Interviewer: The target is a four-helix bundle protein from the Parcubacteria group, possibly just one domain of it: MVETKRKILNFTDLIAYKSSHSLVLKVYEFSKKFPADERFALTNQIRRAAISITSNIAEGFSRQTSNDKSHFYCMAKGSLTELESQLLISKDLGYLNITDHSSLGDLLKDTARLISGLIRSANNR

The starting design is a 63-residue minibinder: LLKKFDFSGSEEEIWEKFEKFVKENYPEIYEDNKDLFDFGEYYDTAEDKKFYAKQLYKQLFEQ

Here is the predicted structure of the unmutated complex.
């Protein structure tokens, strides 16, 4: 194989994707402790909201036009806000202790800043 | 990793210094990840640029 001079960018290389992926893994880890009667309710909803963040980043990366990219990155930010609300509910119900909620909150904040960068990049194409 | 980047100092200078640090000390990493360095322009404030630089540093050197 001839030497490749430059690595080709993939959605898995995006810092926003890596941050949101870490967030998904933590959501799954912490939601394992949720009561069994939440399995098809809050636990399911939280995990779906988290996965939607990563899915929408990947989709936005693959799209061609500025409008399409911006649309999907904005949807990722919307899913992140949905997850933030569900994590607050989880804390107030006693399913998530204050330390774990704070740790997830910090990662949510970081992920939001990174997604905002992606939105700006899409709008300036 | 023999050399580490110092994030102390003026936030207004951190991005330029960080990019220069990686380009000079780890040129293959810089070239392999040039698109990620180019993303730095979409973080408008010095605070956001410093935040992005720290996240990129972690991805490149702490994983």
């Amino acid at each position: 194989m001839v030497e490749t001079k430059r690595k080709i960018l993939n959605f898995t290389d995006l810092i926003a994707y890596k941050s949101s992926h870490s967030l998904v893994l933590k959501v799954y880890e912490f939601s394992k402790k949720f009561p069994a009667d939440e399995r098809f309710a809050l636990t399911n909803q939280i995990r779906r909201a988290a996965i939607s963040i990563t899915s929408n980043i990947a989709e936005g990366f693959s799209r061609q036009t500025s409008n399409d990219k911006s649309h999907f990155y904005c949807m990722a930010k919307g899913s992140l806000t949905e997850l933030e609300s569900q994590l607050l509910i989880s804390k107030d119900l006693g399913y998530l202790n204050i330390t774990d909620h704070s740790s997830l909150g910090d990662l949510l904040k970081d992920t939001a800043r990174l997604i905002s960068g992606l939105i700006r990049s899409a709008n300036n194409r | 990793l023999l050399k580490k980047f110092d994030f102390s100092g003026s936030e207004e200078e951190i991005w330029e210094k960080f990019e220069k640090f990686v380009k000079e000390n780890y040129p293959e990493i810089y070239e392999d990840n040039k698109d990620l360095f180019d993303f730095g322009e979409y973080y408008d404030t010095a605070e956001d640029k410093k935040f992005y630089a720290k996240q990129l540093y972690k991805q490149l050197f702490e994983q």

How does it sit?

Designer: It binds through its second and third helices and the loop between them. Binder Phe39, Tyr42, Tyr43 and Phe51 cover the target helix running from Asp110 to Ser121. Binder Tyr52, Gln55 and Leu56 gather around target Ile15, while binder Asp35 and Asp48 pair with target Arg6 and Arg113. All structures and changes in binding here are computed, not measured.

Interviewer: Is the D35E mutant predicted to bind less or more avidly than the starting design?

Designer: About equally. Glu35 still touches target Leu9 but loses the salt bridge to Arg6, which suggests that pairing contributes little here. The starting design remains the parent sequence, our best so far.

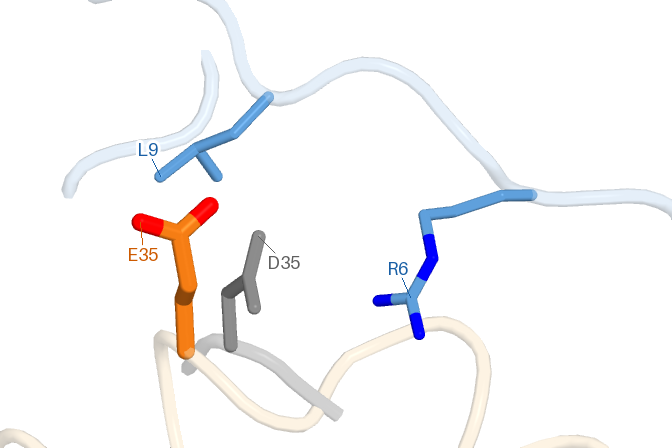
D35E beside target Arg6 and Leu9, with the old side chain gray, the new one orange and target residues blue. Dashes in these pictures mark polar contacts in a single prediction; the text goes by what most predictions agree on, which may be fewer bonds.

Interviewer: Could Y42D/F51S give the binder a tighter hold?

Designer: No, a far looser one is predicted, with no reliable pose. Tyr42 lies against target Arg120, Ser121 and Asn124, and Phe51 against Asp110, Arg113 and Leu114. Small polar replacements probably leave both patches uncovered.

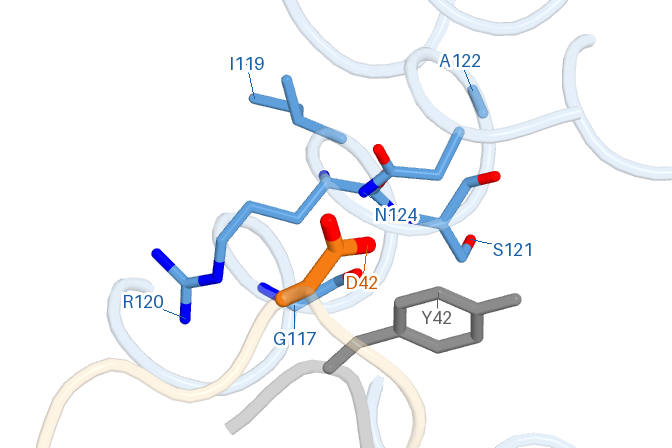
Y42D, laid onto the parent's pose, near target Gly117, Arg120, Ser121 and Asn124.

Interviewer: What would you anticipate from Y43F/D48G?

Designer: Essentially no change in predicted binding, so the parent stays. Phe43 still packs against target Leu114 and Gly117, but lacks the hydroxyl that bonds to the Leu114 backbone. Gly48 gives up the salt bridge to target Arg113, and binder Glu47 takes it over, perhaps compensating.

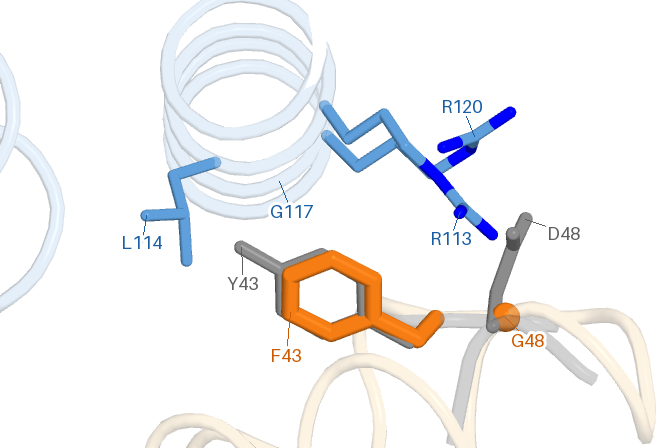
Y43F/D48G with target Arg113, Leu114, Gly117 and Arg120.

Interviewer: Does F51M make the association less stable?

Designer: No, it is predicted to become more stable. On the third helix, Met51 keeps the ring's contacts with target Arg113 and Leu114, though not Asp110, and binder Gln59 now reaches Ile15. A flexible hydrophobic chain may fit here better than a rigid ring. This becomes the parent sequence.

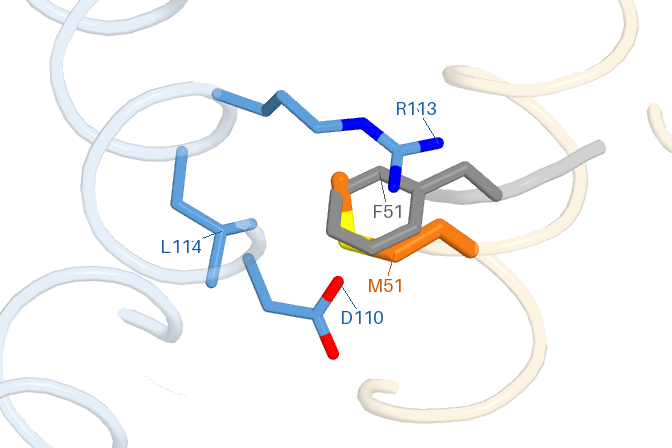
F51M with target Asp110, Arg113 and Leu114.

Interviewer: Is binding better after Y43R/E47N, or not?

Designer: It's predicted to be far worse, and no convincing complex forms. In the parent, Tyr43 rests on target Leu114 and Gly117, and Glu47 makes a backbone hydrogen bond with Arg113. Arginine would bring charge onto a nonpolar patch flanked by target arginines, though Asn47 may share the blame.

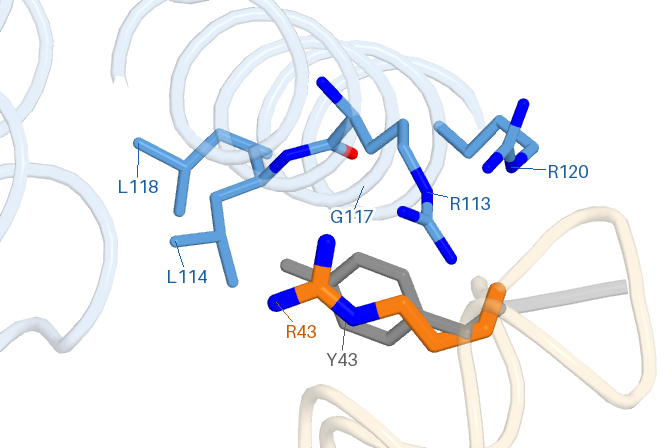
Y43R, laid onto the parent's pose, among target Arg113, Leu114, Gly117, Leu118 and Arg120.

Interviewer: Does the F39V/Q55I mutant hold on more tightly?

Designer: Seemingly not; its predicted grip loosens greatly, leaving the pose uncertain. Phe39 reaches target Leu14, Leu118 and Ser121, and Gln55 touches Ile15. Valine is probably too short to replace the ring, and both new residues branch near the backbone, which helices tend to disfavor.

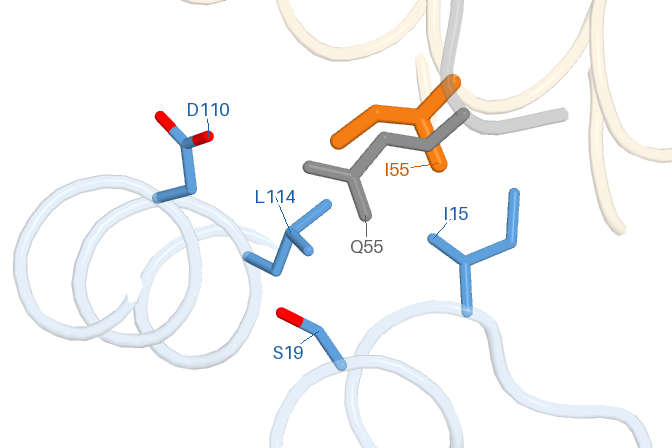
Q55I near target Ile15, Ser19, Asp110 and Leu114.

Interviewer: Does Y42F/D44E/Q59D bind less or more avidly than the parent?

Designer: More avidly, by prediction. Phe42 keeps the packing on target Gly117, Arg120, Ser121 and Asn124, although a backbone hydrogen bond to Arg120 drops out. In the loop, Glu44 preserves the salt bridge to Arg120. Asp59 trades a hydrogen bond to the target's Asp13 backbone for a salt bridge with Lys18. That new pair may help, but the mutations arrive together, and all carry forward.

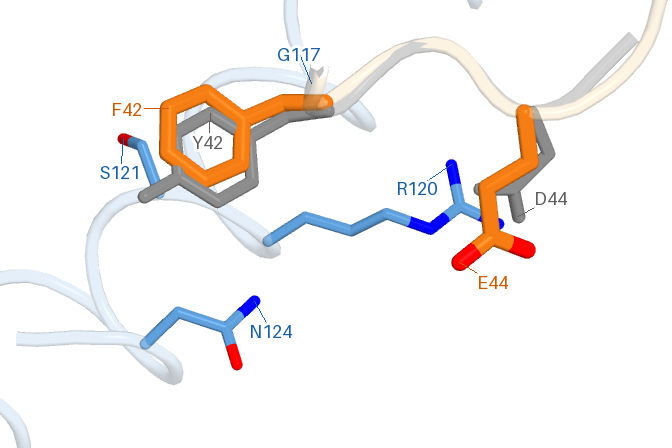
Y42F/D44E with target Gly117, Arg120, Ser121 and Asn124.

Interviewer: Could Y43F on its own tighten the hold?

Designer: No, the modelled hold is far looser, with no dependable pose. The mutation removes only the hydroxyl that bonds to the target's Leu114 backbone. Yet it was tolerated alongside D48G in the starting design, so its cost seems to depend on the surrounding residues.

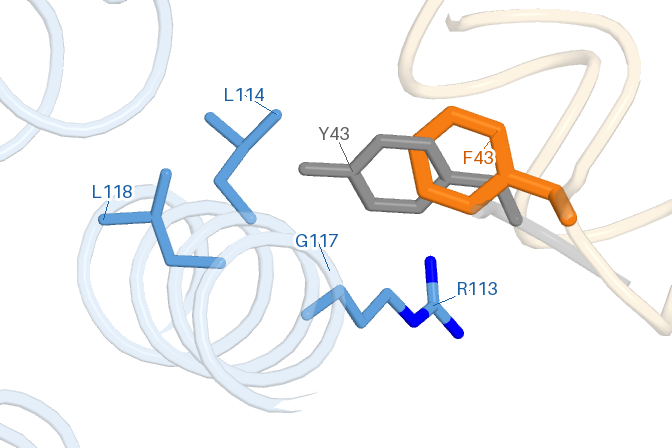
Y43F, laid onto the parent's pose, with target Arg113, Leu114, Gly117 and Leu118.

Interviewer: And what would you expect from Y43F/Q55L?

Designer: A predicted improvement, making this the parent sequence. Phe43 loses the same hydrogen bond but stays on target Leu114 and Gly117. Leu55 gives up glutamine's bond to Asp110 and packs against Ile15 and Leu114, while binder Phe39 gains contact with Gly117. Leu55 is the only difference from the previous mutant, so it makes Phe43 workable here, plausibly by completing a nonpolar cluster around Leu114.

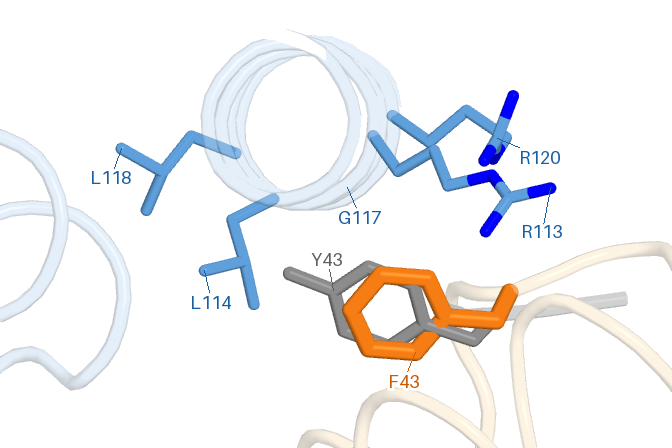
Y43F with target Arg113, Leu114, Gly117, Leu118 and Arg120.

Interviewer: Does S10D destabilize the association?

Designer: No, computed stability is about the same. Position 10 lies in a binder loop where neither serine nor aspartate makes lasting contact with the target. The parent keeps serine.

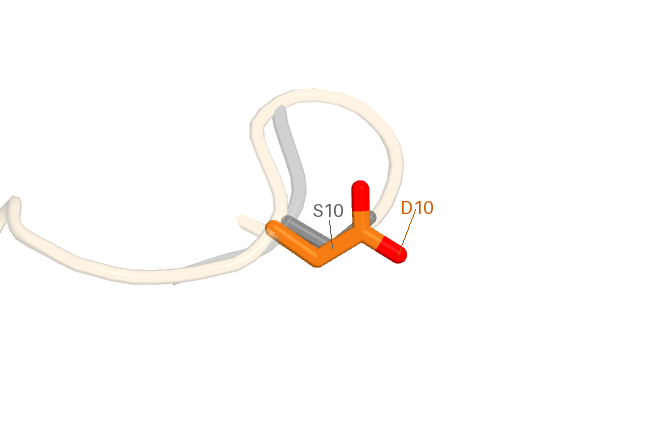
S10D, with no target residue close enough to be drawn.

Interviewer: Is binding better after F42W?

Designer: Not better; it's about unchanged in the prediction. Trp42 covers the same target residues as phenylalanine, Gly117, Arg120, Ser121 and Asn124. There seems to be room for a larger ring but no reward for it, so Phe42 stays.

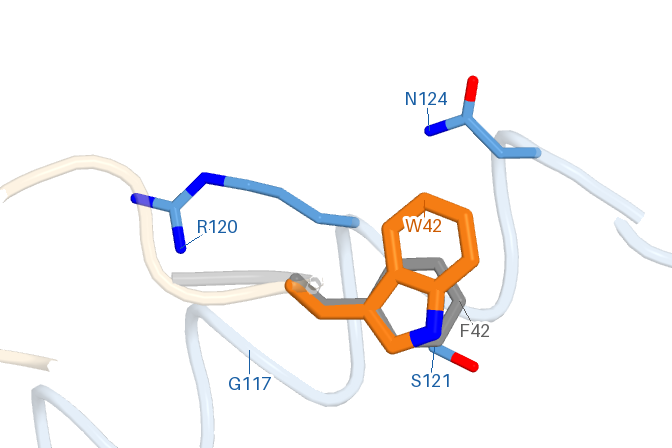
F42W with target Gly117, Arg120, Ser121 and Asn124.

Interviewer: Does D32E/M51K hold the target more tightly?

Designer: Seemingly not; the predicted grip is far weaker and the binder finds no settled position. In the parent, Asp32 pairs with target Lys5, and Met51 lies against Asp110, Arg113 and Leu114. Glu32 preserves the charge, so I suspect Lys51, which puts a positive charge beside Arg113 and nonpolar Leu114. The two effects aren't separated, though.

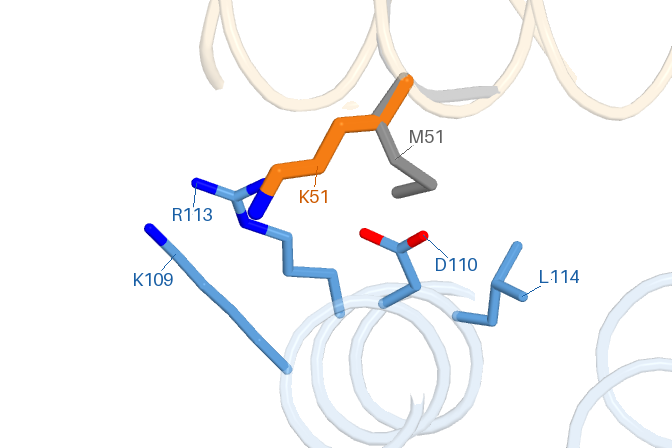
M51K, laid onto the parent's pose, near target Lys109, Asp110, Arg113 and Leu114.

Interviewer: Would E31D/F42R/E44R bind less or more avidly?

Designer: Far less avidly, the prediction says. Position 31 only grazes target Lys5 either way. Arg42 retains just Ser121 from the ring's broad footprint, and Arg44 replaces the salt bridge to target Arg120 with a like charge close by. Binder Phe43 also slips off Leu114. Lost packing and repulsion probably both contribute.

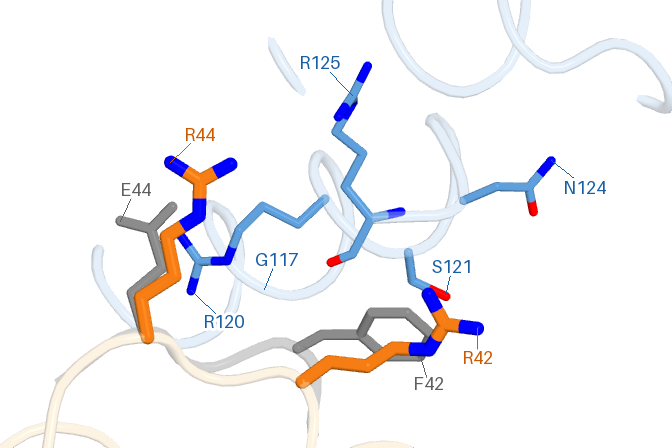
F42R/E44R with target Gly117, Arg120, Ser121, Asn124 and Arg125.

Interviewer: Could E31D/D35E/F39Y give a tighter hold?

Designer: No, the predicted hold stays similar, and the parent stands. Asp31 hardly meets the target. Glu35 loses aspartate's salt bridge to Arg6 and its bonds to the Lys7 and Ile8 backbone, touching Leu9 instead. Tyr39 keeps target Leu118 and Ser121 and exchanges Gly117 for Leu14. This edge of the interface appears able to rearrange at little cost.

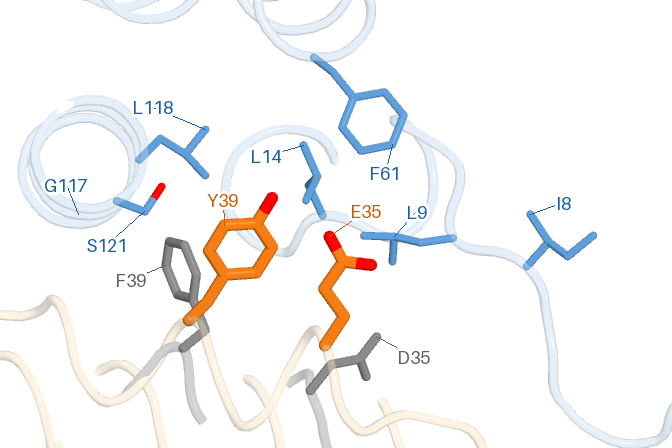
F39Y and D35E near target Ile8, Leu9, Leu14, Gly117, Leu118 and Ser121.

Interviewer: What do you anticipate for G40A/E47S?

Designer: An improvement in predicted binding, and both mutations join the parent sequence. Ser47 replaces glutamate's salt bridge to target Arg113 with hydrogen bonds, one involving backbone. Position 40 has no steady target contact before or after, but alanine may steady the second helix better than glycine. Either mutation could be responsible.

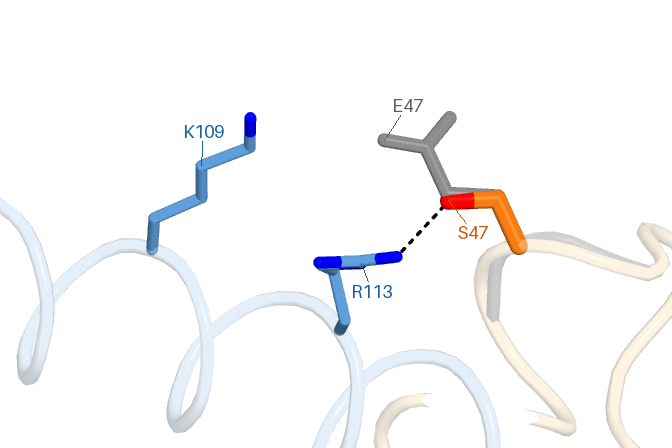
E47S with target Lys109 and Arg113.

Interviewer: Does F42I make the association less stable?

Designer: Yes, it is predicted to be less stable. Ile42 still meets target Gly117, Arg120 and Ser121 but no longer reaches Asn124, and a new salt bridge between binder Asp32 and target Lys5 doesn't make up the difference. A broad ring seems to suit this surface better than a short, branched chain.

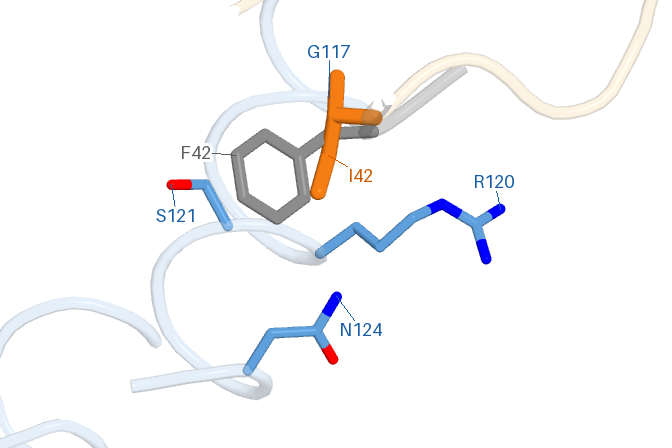
F42I with target Gly117, Arg120, Ser121 and Asn124.

Interviewer: Is binding better after L36E/F42L/E44S, or not?

Designer: It's far worse in the prediction. Glu36 keeps leucine's contact with target Ile8 but loses Lys7, and neighboring Asp35 loses its bonds to their backbone. Leu42 lets go of target Gly117 and Asn124, and Ser44 no longer touches Arg120. With both ends of the interface thinned, no single mutation can be blamed.

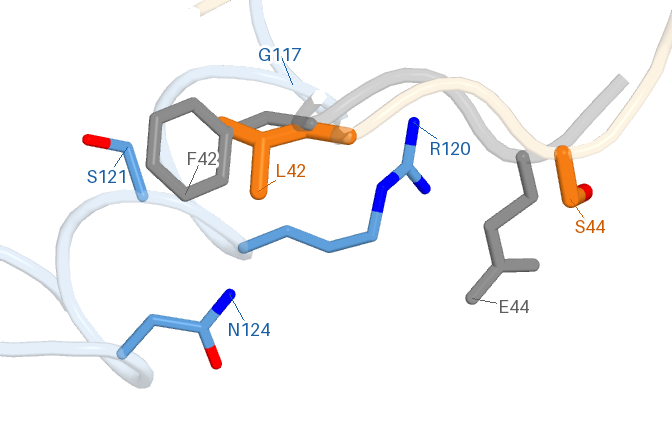
F42L/E44S with target Gly117, Arg120, Ser121 and Asn124.

Interviewer: Does the F42M/D48V mutant grip more tightly?

Designer: Seemingly not; its modelled grip is much looser, with no trustworthy pose. Met42 removes the ring lying along target Arg120, and Val48 cannot form aspartate's salt bridge to Arg113. Unlike in the D48G mutant, there is no Glu47 to take over, which may matter.

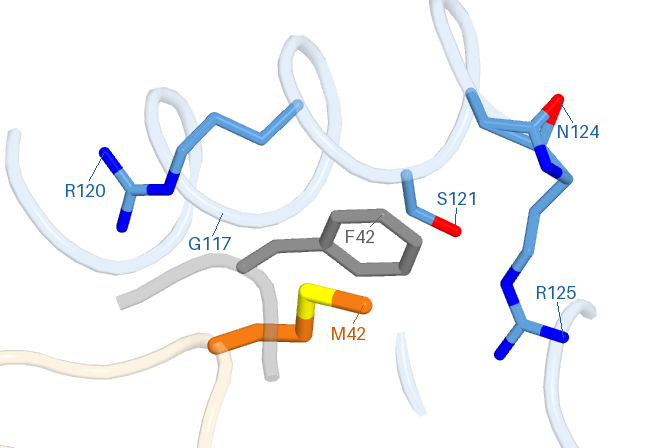
F42M near target Gly117, Arg120, Ser121, Asn124 and Arg125.

Interviewer: Does D35A/D48Y bind less or more avidly than the parent?

Designer: Far less avidly by prediction, without a well-defined complex. Ala35 cannot make aspartate's hydrogen bonds to the target's Lys7 and Ile8 backbone, and Tyr48 puts a bulky neutral ring in place of Arg113's charged partner. Glu35 also lost those bonds at little cost, so position 48 is a plausible culprit, though unproven.

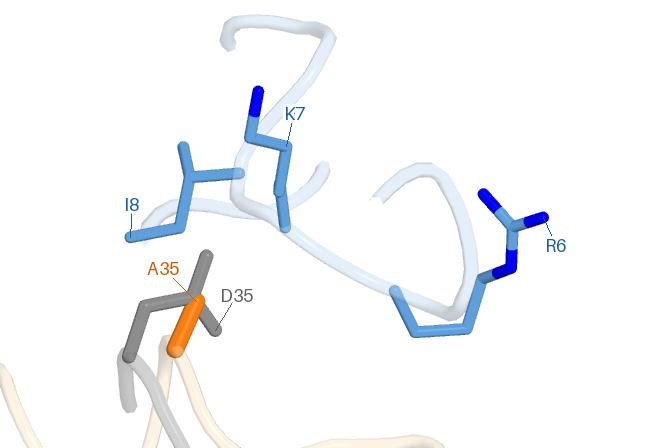
D35A with target Arg6, Lys7 and Ile8.

Interviewer: Which design comes out best overall?

Designer: The one carrying G40A/Y42F/Y43F/D44E/E47S/F51M/Q55L/Q59D. It has a confidently modelled interface and is predicted to bind far better than the starting design. Its sequence is: LLKKFDFSGSEEEIWEKFEKFVKENYPEIYEDNKDLFDFAEFFETASDKKMYAKLLYKDLFEQ

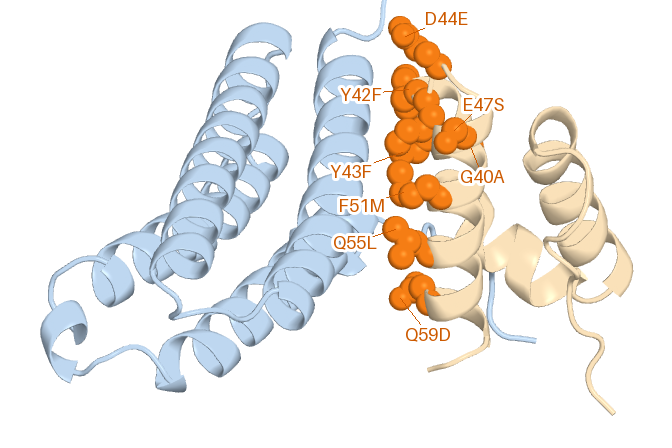
The whole final complex, with the target pale blue, the binder pale orange and side chains that differ from the start as orange spheres.

Interviewer: So what does this target want from a binder?

Designer: The predictions favor a hydrophobic center over target Ile15, Leu114, Gly117 and Leu118, supplied by binder Phe39, Phe43, Met51, Tyr52 and Leu55. Phe43 does best with Leu55 beside it, and methionine beats phenylalanine at 51. Position 42 favors an aromatic ring stretching from target Gly117 to Asn124.

Around that center, they favor acidic or hydrogen-bonding partners for the target's basic residues: Glu44 by Arg120, Ser47 and Asp48 by Arg113, and Asp59 by Lys18. Binder Asp35 and Leu36 hold the target loop at Lys7 and Ile8, with some freedom to rearrange, and Ala40 may support the helix.

They argue against losing the ring at 39 or 42, placing positive charges at 42, 43, 44 or 51, and leaving Arg113 without an acidic partner. Most of those warnings come from combined mutations, so they are less certain for any one position.